# Side-chain substitutions in a nanobody directed at a Bacillaceae helix-turn-helix protein

The chosen site on the HTH cro/C1-type domain-containing protein from Bacillaceae posed a problem of mixed chemistry. Its helices and loops placed carboxylates, histidines and backbone groups beside a few small hydrophobic side chains, so a binder had to cover nonpolar surface without stranding polar neighbours. All structures and binding outcomes described here were computed, and none was measured experimentally.

Target sequence: MEFGPILRKMRKSAGLSQEDMAHELHMSISNISRLETGKYELKAIDLLNWVNVTGSQEVLAAMVLGVDVGMLQHALDLISTMAVGFIGGIINGFF

Starting nanobody sequence: DVQLVESGGGLVQPGGSLRLSCAASESIVSLYPMAWYRQGPGEQRELVAVIFPRGTTKYADSVKGRFTISRDNAKNMVYLLMSNLRPEDTAVYYCNRINGEPWGQGTQVTVSS

This is the structural model for those sequences.
């Protein structure tokens, strides 16, 4: 599974630029870009920090439960044109 | 259970200002993205502003330049300073962490001439 595209979707859904994400994670913009393009190995702690900063705990839960991550990314793309609070309520209701 | 208590709402004239406060029962304000949402009559709850753990802020286009989100980590408080209020800002305002539950009762803001 390629985590890079999922990480990018989490960041974009939160409305964060790569510069914002670098600031929030105490990382360089270069490191953010390499994680999103799959050029760096994703460590578990990096994923957890990414999830925490973006508020994307539902994405992590979906990965653990074996739900199709491609379907979740597509839903996140549709949802990024809507209010984040509405989406959060719907996803939490499924758990 | 995290409890969220919103306050500071009221009736205000167009162009007026209000400062909303959010008290959280647990130390979550510094750990998670915290947000203000609003829900107008017959509408769905919408995101208004977010403050991220290290201070990045983001706003809905409809409130940019008029609203400011802030927080006090020591007091576990989140604030929304609303300026130049318009009738379309009329709503019940809620705070929460992003994707969080449960919700508080909210605080009513009514902007009317």
């Amino acid at each position: 599974m390629e985590f890079g595209p999922i990480l990018r979707k989490m960041r974009k859904s939160a409305g964060l630029s790569q510069e914002d994400m670098a600031h929030e994670l105490h990382m360089s913009i270069s490191n953010i870009s390499r994680l999103e393009t799959g050029k760096y190995e994703l460590k578990a702690i990096d994923l957890l920090n990414w999830v925490n900063v973006t508020g994307s705990q539902e994405v992590l839960a979906a990965m653990v439960l074996g739900v199709d991550v491609g379907m979740l990314q597509h839903a996140l793309d549709l949802i990024s044109t809507m209010a984040v609070g509405f989406i959060g309520g719907i996803i939490n209701g499924f758990f | 259970d995290v409890q969220l208590v919103e306050s500071g709402g009221g009736l205000v004239q167009p162009g007026g200002s209000l400062r909303l406060s959010c008290a959280a029962s647990e130390s979550i304000v510094s750990l998670y993205p915290m947000a203000w949402y609003r829900q107008g009559p017959g509408e769905q709850r919408e995101l208004v502003a977010v403050i991220f753990p290290r201070g990045t802020t983001k706003y809905a286009d409809s409130v940019k330049g008029r609203f400011t989100i802030s927080r006090d980590n020591a007091k576990n408080m989140v604030y929304l300073l609303m300026s130049n209020l318009r009738p379309e800002d009329t709503a019940v305002y809620y705070c929460n962490r992003i994707n969080g539950e449960p919700w508080g009762q909210g605080t009513q803001v009514t902007v009317s001439s």

Residues are numbered sequentially along each chain, without an antibody numbering scheme. Initially, the nanobody's CDR2 loop supplied most contacts, meeting target A14, L16, D20, H23, E24 and H26. CDR1 reached target V53, CDR3 reached target G55, and framework Q44 lay against target F86. Each mutant was compared with the parent sequence, the best design up to that point. All substitutions were in the nanobody.

## F52V, K58R and I98T

Together, F52V, K58R and I98T were predicted to be a large loss for binding, and the complex could not be modelled reliably. In CDR2, F52 had covered target A14, L16 and E24, while K58 had formed a salt bridge with target D20. I98, in CDR3, had only grazed the target. Valine probably covered too little surface, although no single substitution could be blamed.

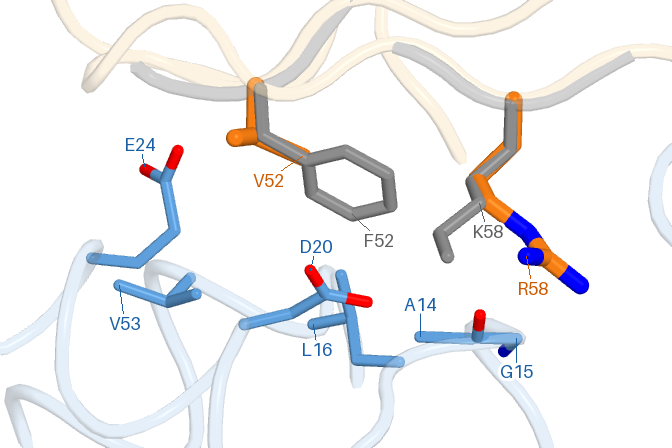
K58R and F52V laid onto the earlier pose near target A14, L16, D20 and E24, with old side chains gray, new ones orange and target residues blue. Each close-up shows one of several predicted models, with close polar atoms joined by dashes; the text follows the consensus of the predictions, so the two can differ.

## P53R, T56M and K58R

In the P53R, T56M and K58R mutant, the predicted interaction was greatly weakened, with no dependable pose. P53 had made little contact, but its CDR2 neighbour T56 had hydrogen-bonded to target E24 through both backbone and side chain. Methionine lacks that hydroxyl, and arginine, though still positive, may have met target D20 differently from lysine.

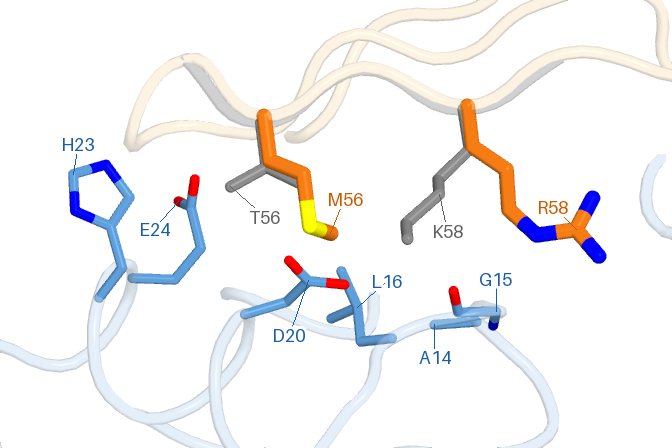
K58R and T56M laid onto the earlier pose near target D20 and E24.

## R54F

The R54F substitution seemed to hurt predicted binding badly, leaving the placement uncertain. In CDR2, R54 had lain along target H23, E24 and H26, with backbone hydrogen bonds to the first two and a side-chain bond to H26. Phenylalanine offers bulk without charge or side-chain donors, so this isolated substitution suggested a need for arginine's polar reach.

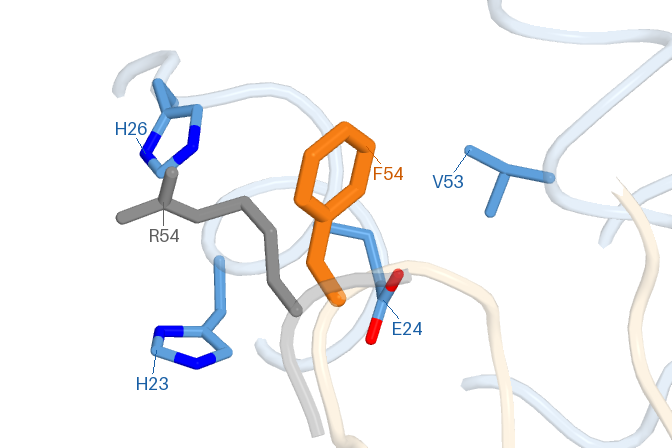
R54F beside target H23, E24 and H26.

## F52L, R54P and G55Y

With F52L, R54P and G55Y, predicted affinity fell far below that of the parent sequence, and no credible complex emerged. All three original CDR2 residues had contacted target E24. Proline removed both the arginine side chain and a backbone NH, which might have sufficed, so the effects of leucine and tyrosine remained unresolved.

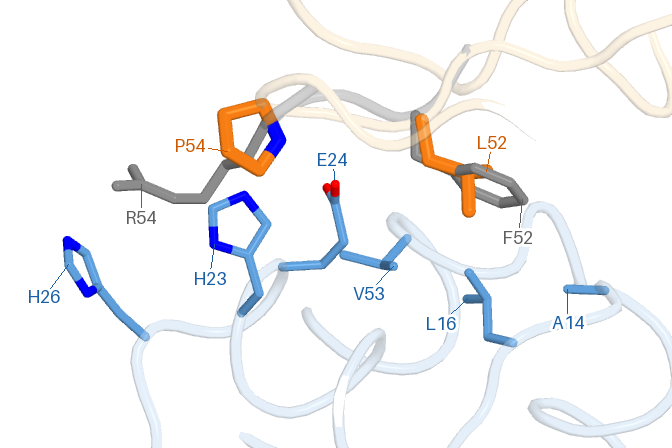
R54P and F52L laid onto the earlier pose near target A14, L16, H23, E24 and H26.

## P33L

P33L gave a much worse predicted binder, which could not be positioned with confidence. P33, in CDR1, had rested against target V53. Because leucine is also hydrophobic, the likelier difficulty was its size at a close approach between the proteins.

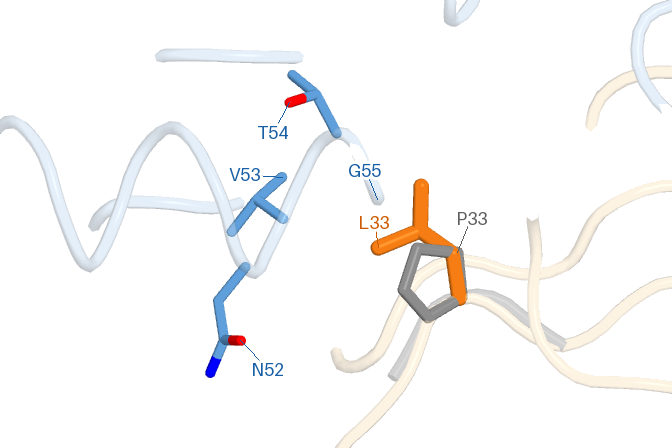
P33L laid onto the earlier pose near target N52 and V53.

## F52Y, G55P and N99D

The F52Y, G55P and N99D mutant was classified by prediction as strongly affinity-reducing and had no reliable pose. Tyrosine added a hydroxyl to the ring covering target A14 and L16, while proline constrained a backbone that had bonded to target E24. In CDR3, N99 had hydrogen-bonded to the backbone of target G55, and aspartate lacks its amide donor. Any of these could have contributed.

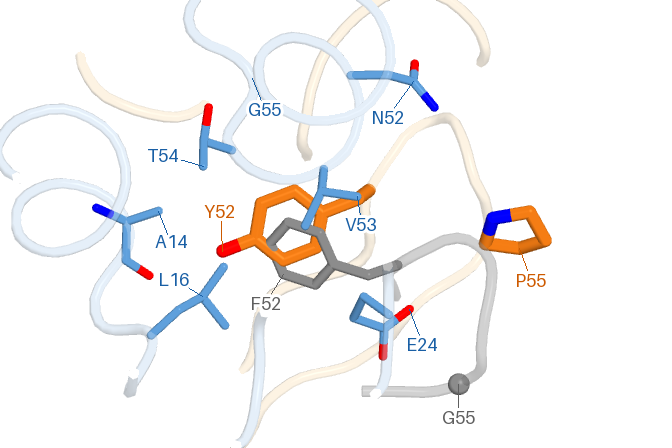
F52Y and G55P near target A14, L16, E24 and V53.

## L31Y

L31Y was predicted to be a gain for binding, and this mutant became the parent sequence. In CDR1, L31 had only brushed target N52, whereas Y31 hydrogen-bonded to it in a shifted pose. The bond came from the nanobody backbone, so the tyrosine side chain may have acted indirectly, by repositioning the loop.

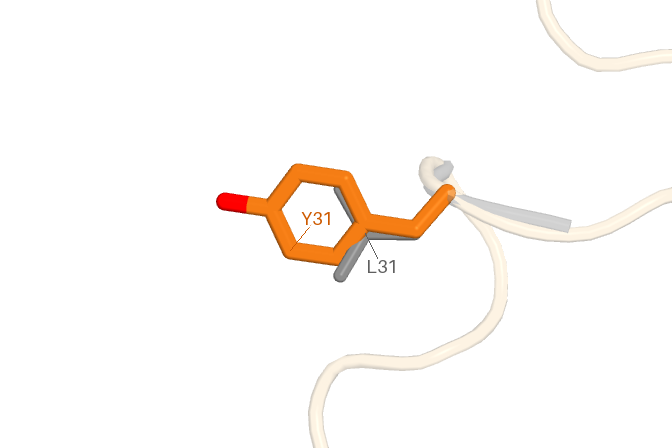
L31Y with the old binder laid onto the new pose, with no target residue close enough to be drawn.

## G55V

In the G55V mutant, the modelled interaction was severely weakened, and the binding arrangement became uncertain. Nanobody G55 had bonded to target E24 through its backbone. Valine branches immediately beside the main chain and may have disfavoured the CDR2 conformation that this bond required.

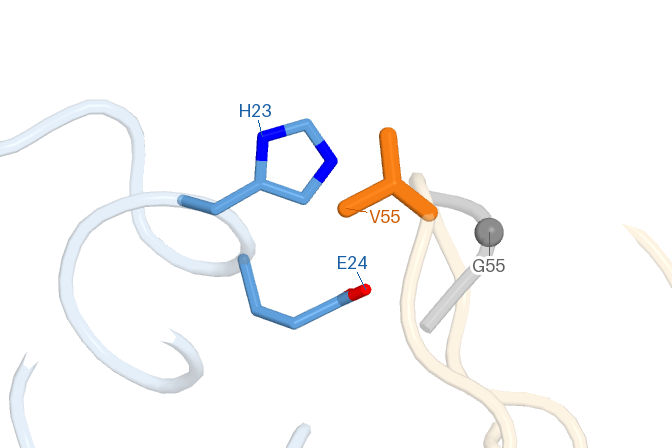
G55V laid onto the earlier pose near target H23 and E24.

## P33A, G55Y and E101Q

The combination of P33A, G55Y and E101Q seemed to help predicted binding, and all three were carried forward. A33 touched target N52 and V53 only lightly, Y55 preserved the backbone bond to target E24, and CDR3 position 101 had no persistent contact before or after. As the pose shifted, Y31 lost its bond to target N52, but nanobody P53 settled against target V53, and R97 contacted and hydrogen-bonded to target Q57. The smaller alanine may have permitted this movement, although its contribution was not isolated. Position 55 evidently did not require glycine.

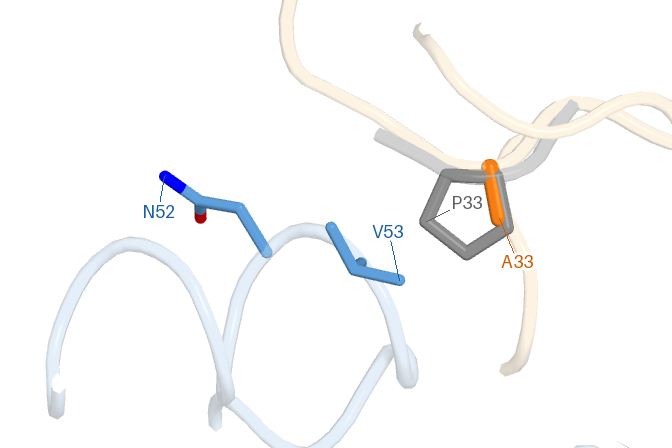
P33A near target N52 and V53, with the old binder laid onto the new pose.

## F52Y, Y55S and Y59E

With F52Y, Y55S and Y59E, predicted affinity was greatly diminished relative to the parent sequence. Y52 still covered target L16, E24 and V53, but exchanged the nonpolar contact with target A14 for a hydrogen bond to its backbone. S55 kept the backbone bond to target E24, and position 59 remained outside the interface. In the shifted pose, R54 bonded to the backbone of target E24 instead of H23, and R97 no longer lay against target Q57. The added hydroxyl may have displaced CDR2, or the new glutamate may have been unfavourable near an acidic site.

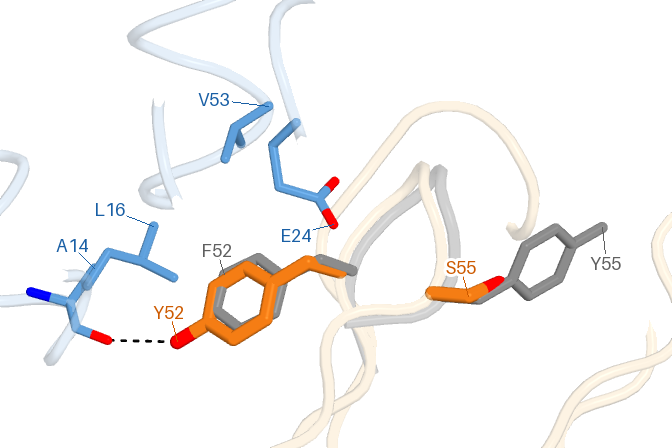
F52Y and Y55S near target A14, L16, E24 and V53, with the old binder laid onto the new pose.

## Y55W

Y55W yielded a worse predicted binder. The backbone bond from Y55 to target E24 gave way to a marginal contact, the pose moved, and R97 lost its packing against target Q57. The larger indole probably disturbed the seating of CDR2, with effects reaching CDR3.

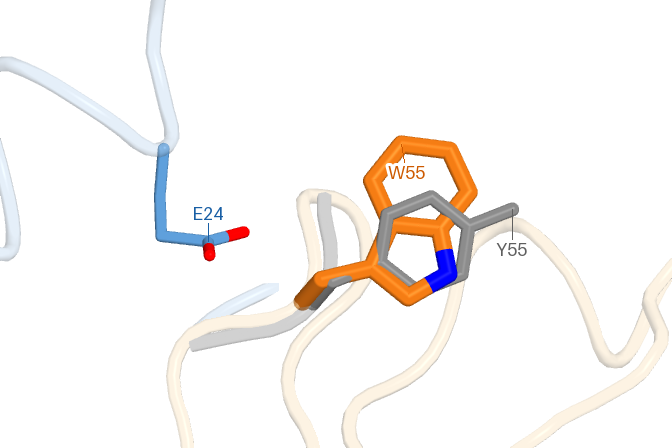
Y55W near target E24, with the old binder laid onto the new pose.

## A33K, K58I and N99M

The A33K, K58I and N99M mutant was computed to be strongly affinity-reducing, without a trustworthy pose. Lysine placed a long, charged chain where alanine had skimmed target N52 and V53. Isoleucine could not form the salt bridge with target D20. Methionine removed the amide of N99, which had bonded to the target G55 backbone and adjoined target F95. These liabilities could not be separated.

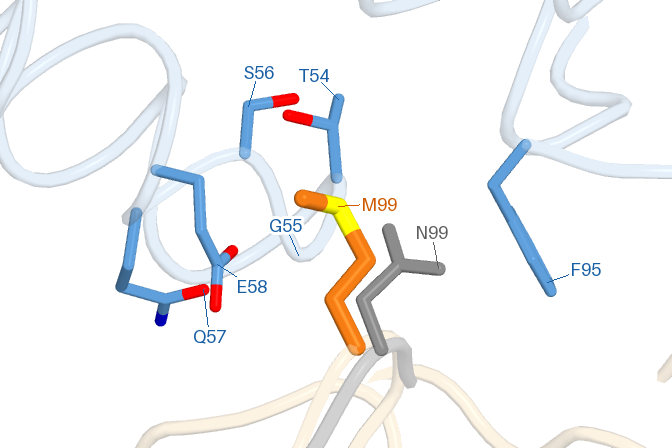
N99M laid onto the earlier pose near target G55, Q57 and F95.

## I98Y and P102L

I98Y with P102L was a predicted gain for binding, and both entered the parent sequence. I98 had rested against target G55. In a shifted pose, Y98 lay against target A14 and T54 and hydrogen-bonded to the backbone of target S13. Tyrosine suited this mixed surface, offering a ring for packing and a hydroxyl at its tip. It was the likelier cause, since CDR3 position 102 made no lasting contact either way, but neither substitution was tested alone.

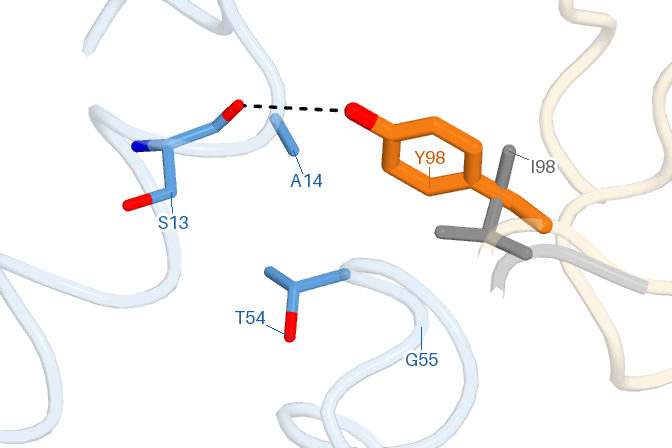
I98Y near target S13, A14, T54 and G55, with the old binder laid onto the new pose.

## R97I, N99E and Q101R

In the R97I, N99E and Q101R mutant, the predicted interaction was far weaker, and no pose was well supported. R97 had hydrogen-bonded to target Q57 and formed a salt bridge with target E58, neither of which an isoleucine side chain could do. Glutamate removed the donor that had bonded to the target G55 backbone. Q101 had only grazed target E58, and a positive charge there did not rescue the combination.

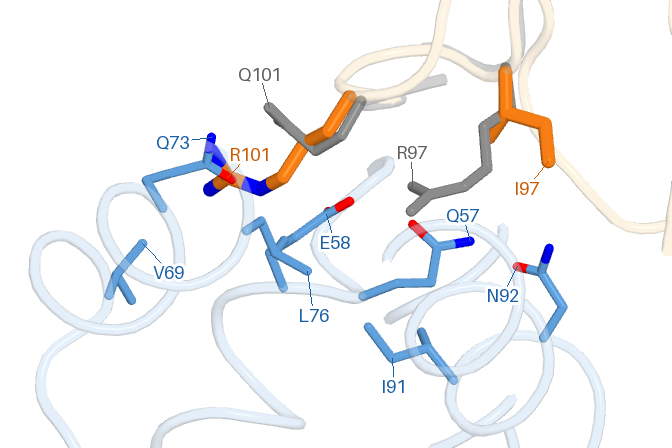
Q101R and R97I laid onto the earlier pose near target Q57 and E58.

## Y55G, R97G and Y98I

Y55G, R97G and Y98I together seemed to hurt predicted binding severely. Nanobody G55 retained the backbone bond to target E24, but positions 97 and 98 lost their steady contacts. The pose shifted, removing the contacts of Y32 and A33 with target N52 and the bond from K58 to the target G15 backbone. New hydrogen bonds, from Y31 to target N52 and from N99 to target Q57, did not compensate. The two CDR3 side chains had probably helped to hold the whole nanobody in place.

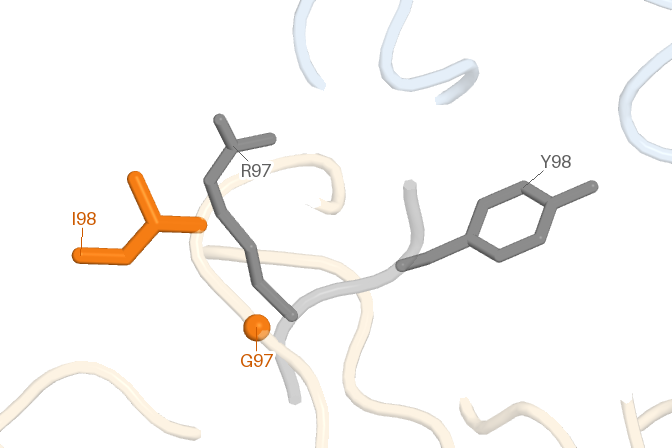
Y98I and R97G with the old binder laid onto the new pose, with no target residue close enough to be drawn.

## Y31S, N99E and L102V

With Y31S, N99E and L102V, predicted affinity was lower than that of the parent sequence. S31, like Y31, only brushed target N52 and V53, and V102 grazed target V84. E99 lay against target G55 without the former hydrogen bond, and Y98 lost contact with target T54. Replacing an amide donor with a carboxylate was the most plausible cause, though not an isolated one.

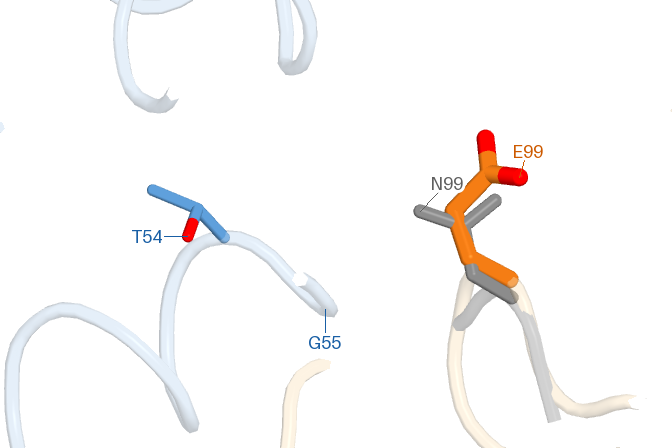
N99E beside target T54 and G55.

## The final design and the requirements of the site

The best design overall was the I98Y and P102L mutant, which also carried L31Y, P33A, G55Y and E101Q. Its interface was modelled confidently, and its predicted binding far exceeded that of the starting nanobody.

Final sequence: DVQLVESGGGLVQPGGSLRLSCAASESIVSYYAMAWYRQGPGEQRELVAVIFPRYTTKYADSVKGRFTISRDNAKNMVYLLMSNLRPEDTAVYYCNRYNGQLWGQGTQVTVSS

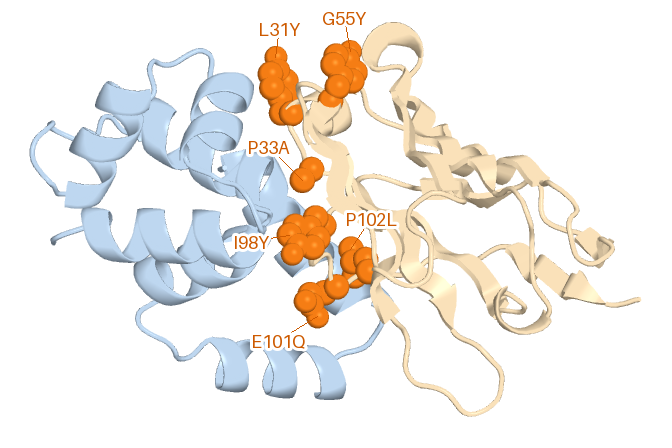
The whole final complex, with the target pale blue, the nanobody pale orange and side chains that differ from the start shown as orange spheres.

The predictions favoured keeping the CDR2 core: F52 over target A14, L16 and V53, R54 along target H23, E24 and H26, the T56 hydroxyl at target E24, and K58 at target D20. Among these, only R54 was tested alone. Position 55 bonded through its backbone and accommodated glycine or tyrosine. In CDR1, the models favoured a small residue at position 33, where alanine ultimately formed a backbone-to-backbone bond with target N52. In CDR3, they favoured arginine at 97 for target Q57 and E58, tyrosine at 98 for target S13, A14 and T54, and asparagine at 99 for the target G55 backbone.

The predictions disfavoured long side chains at position 33, phenylalanine at 54, and valine or tryptophan at 55. With less certainty, because these substitutions came in combination, they also argued against replacing F52, removing the positive charges at 58 and 97, or placing a carboxylate at 99.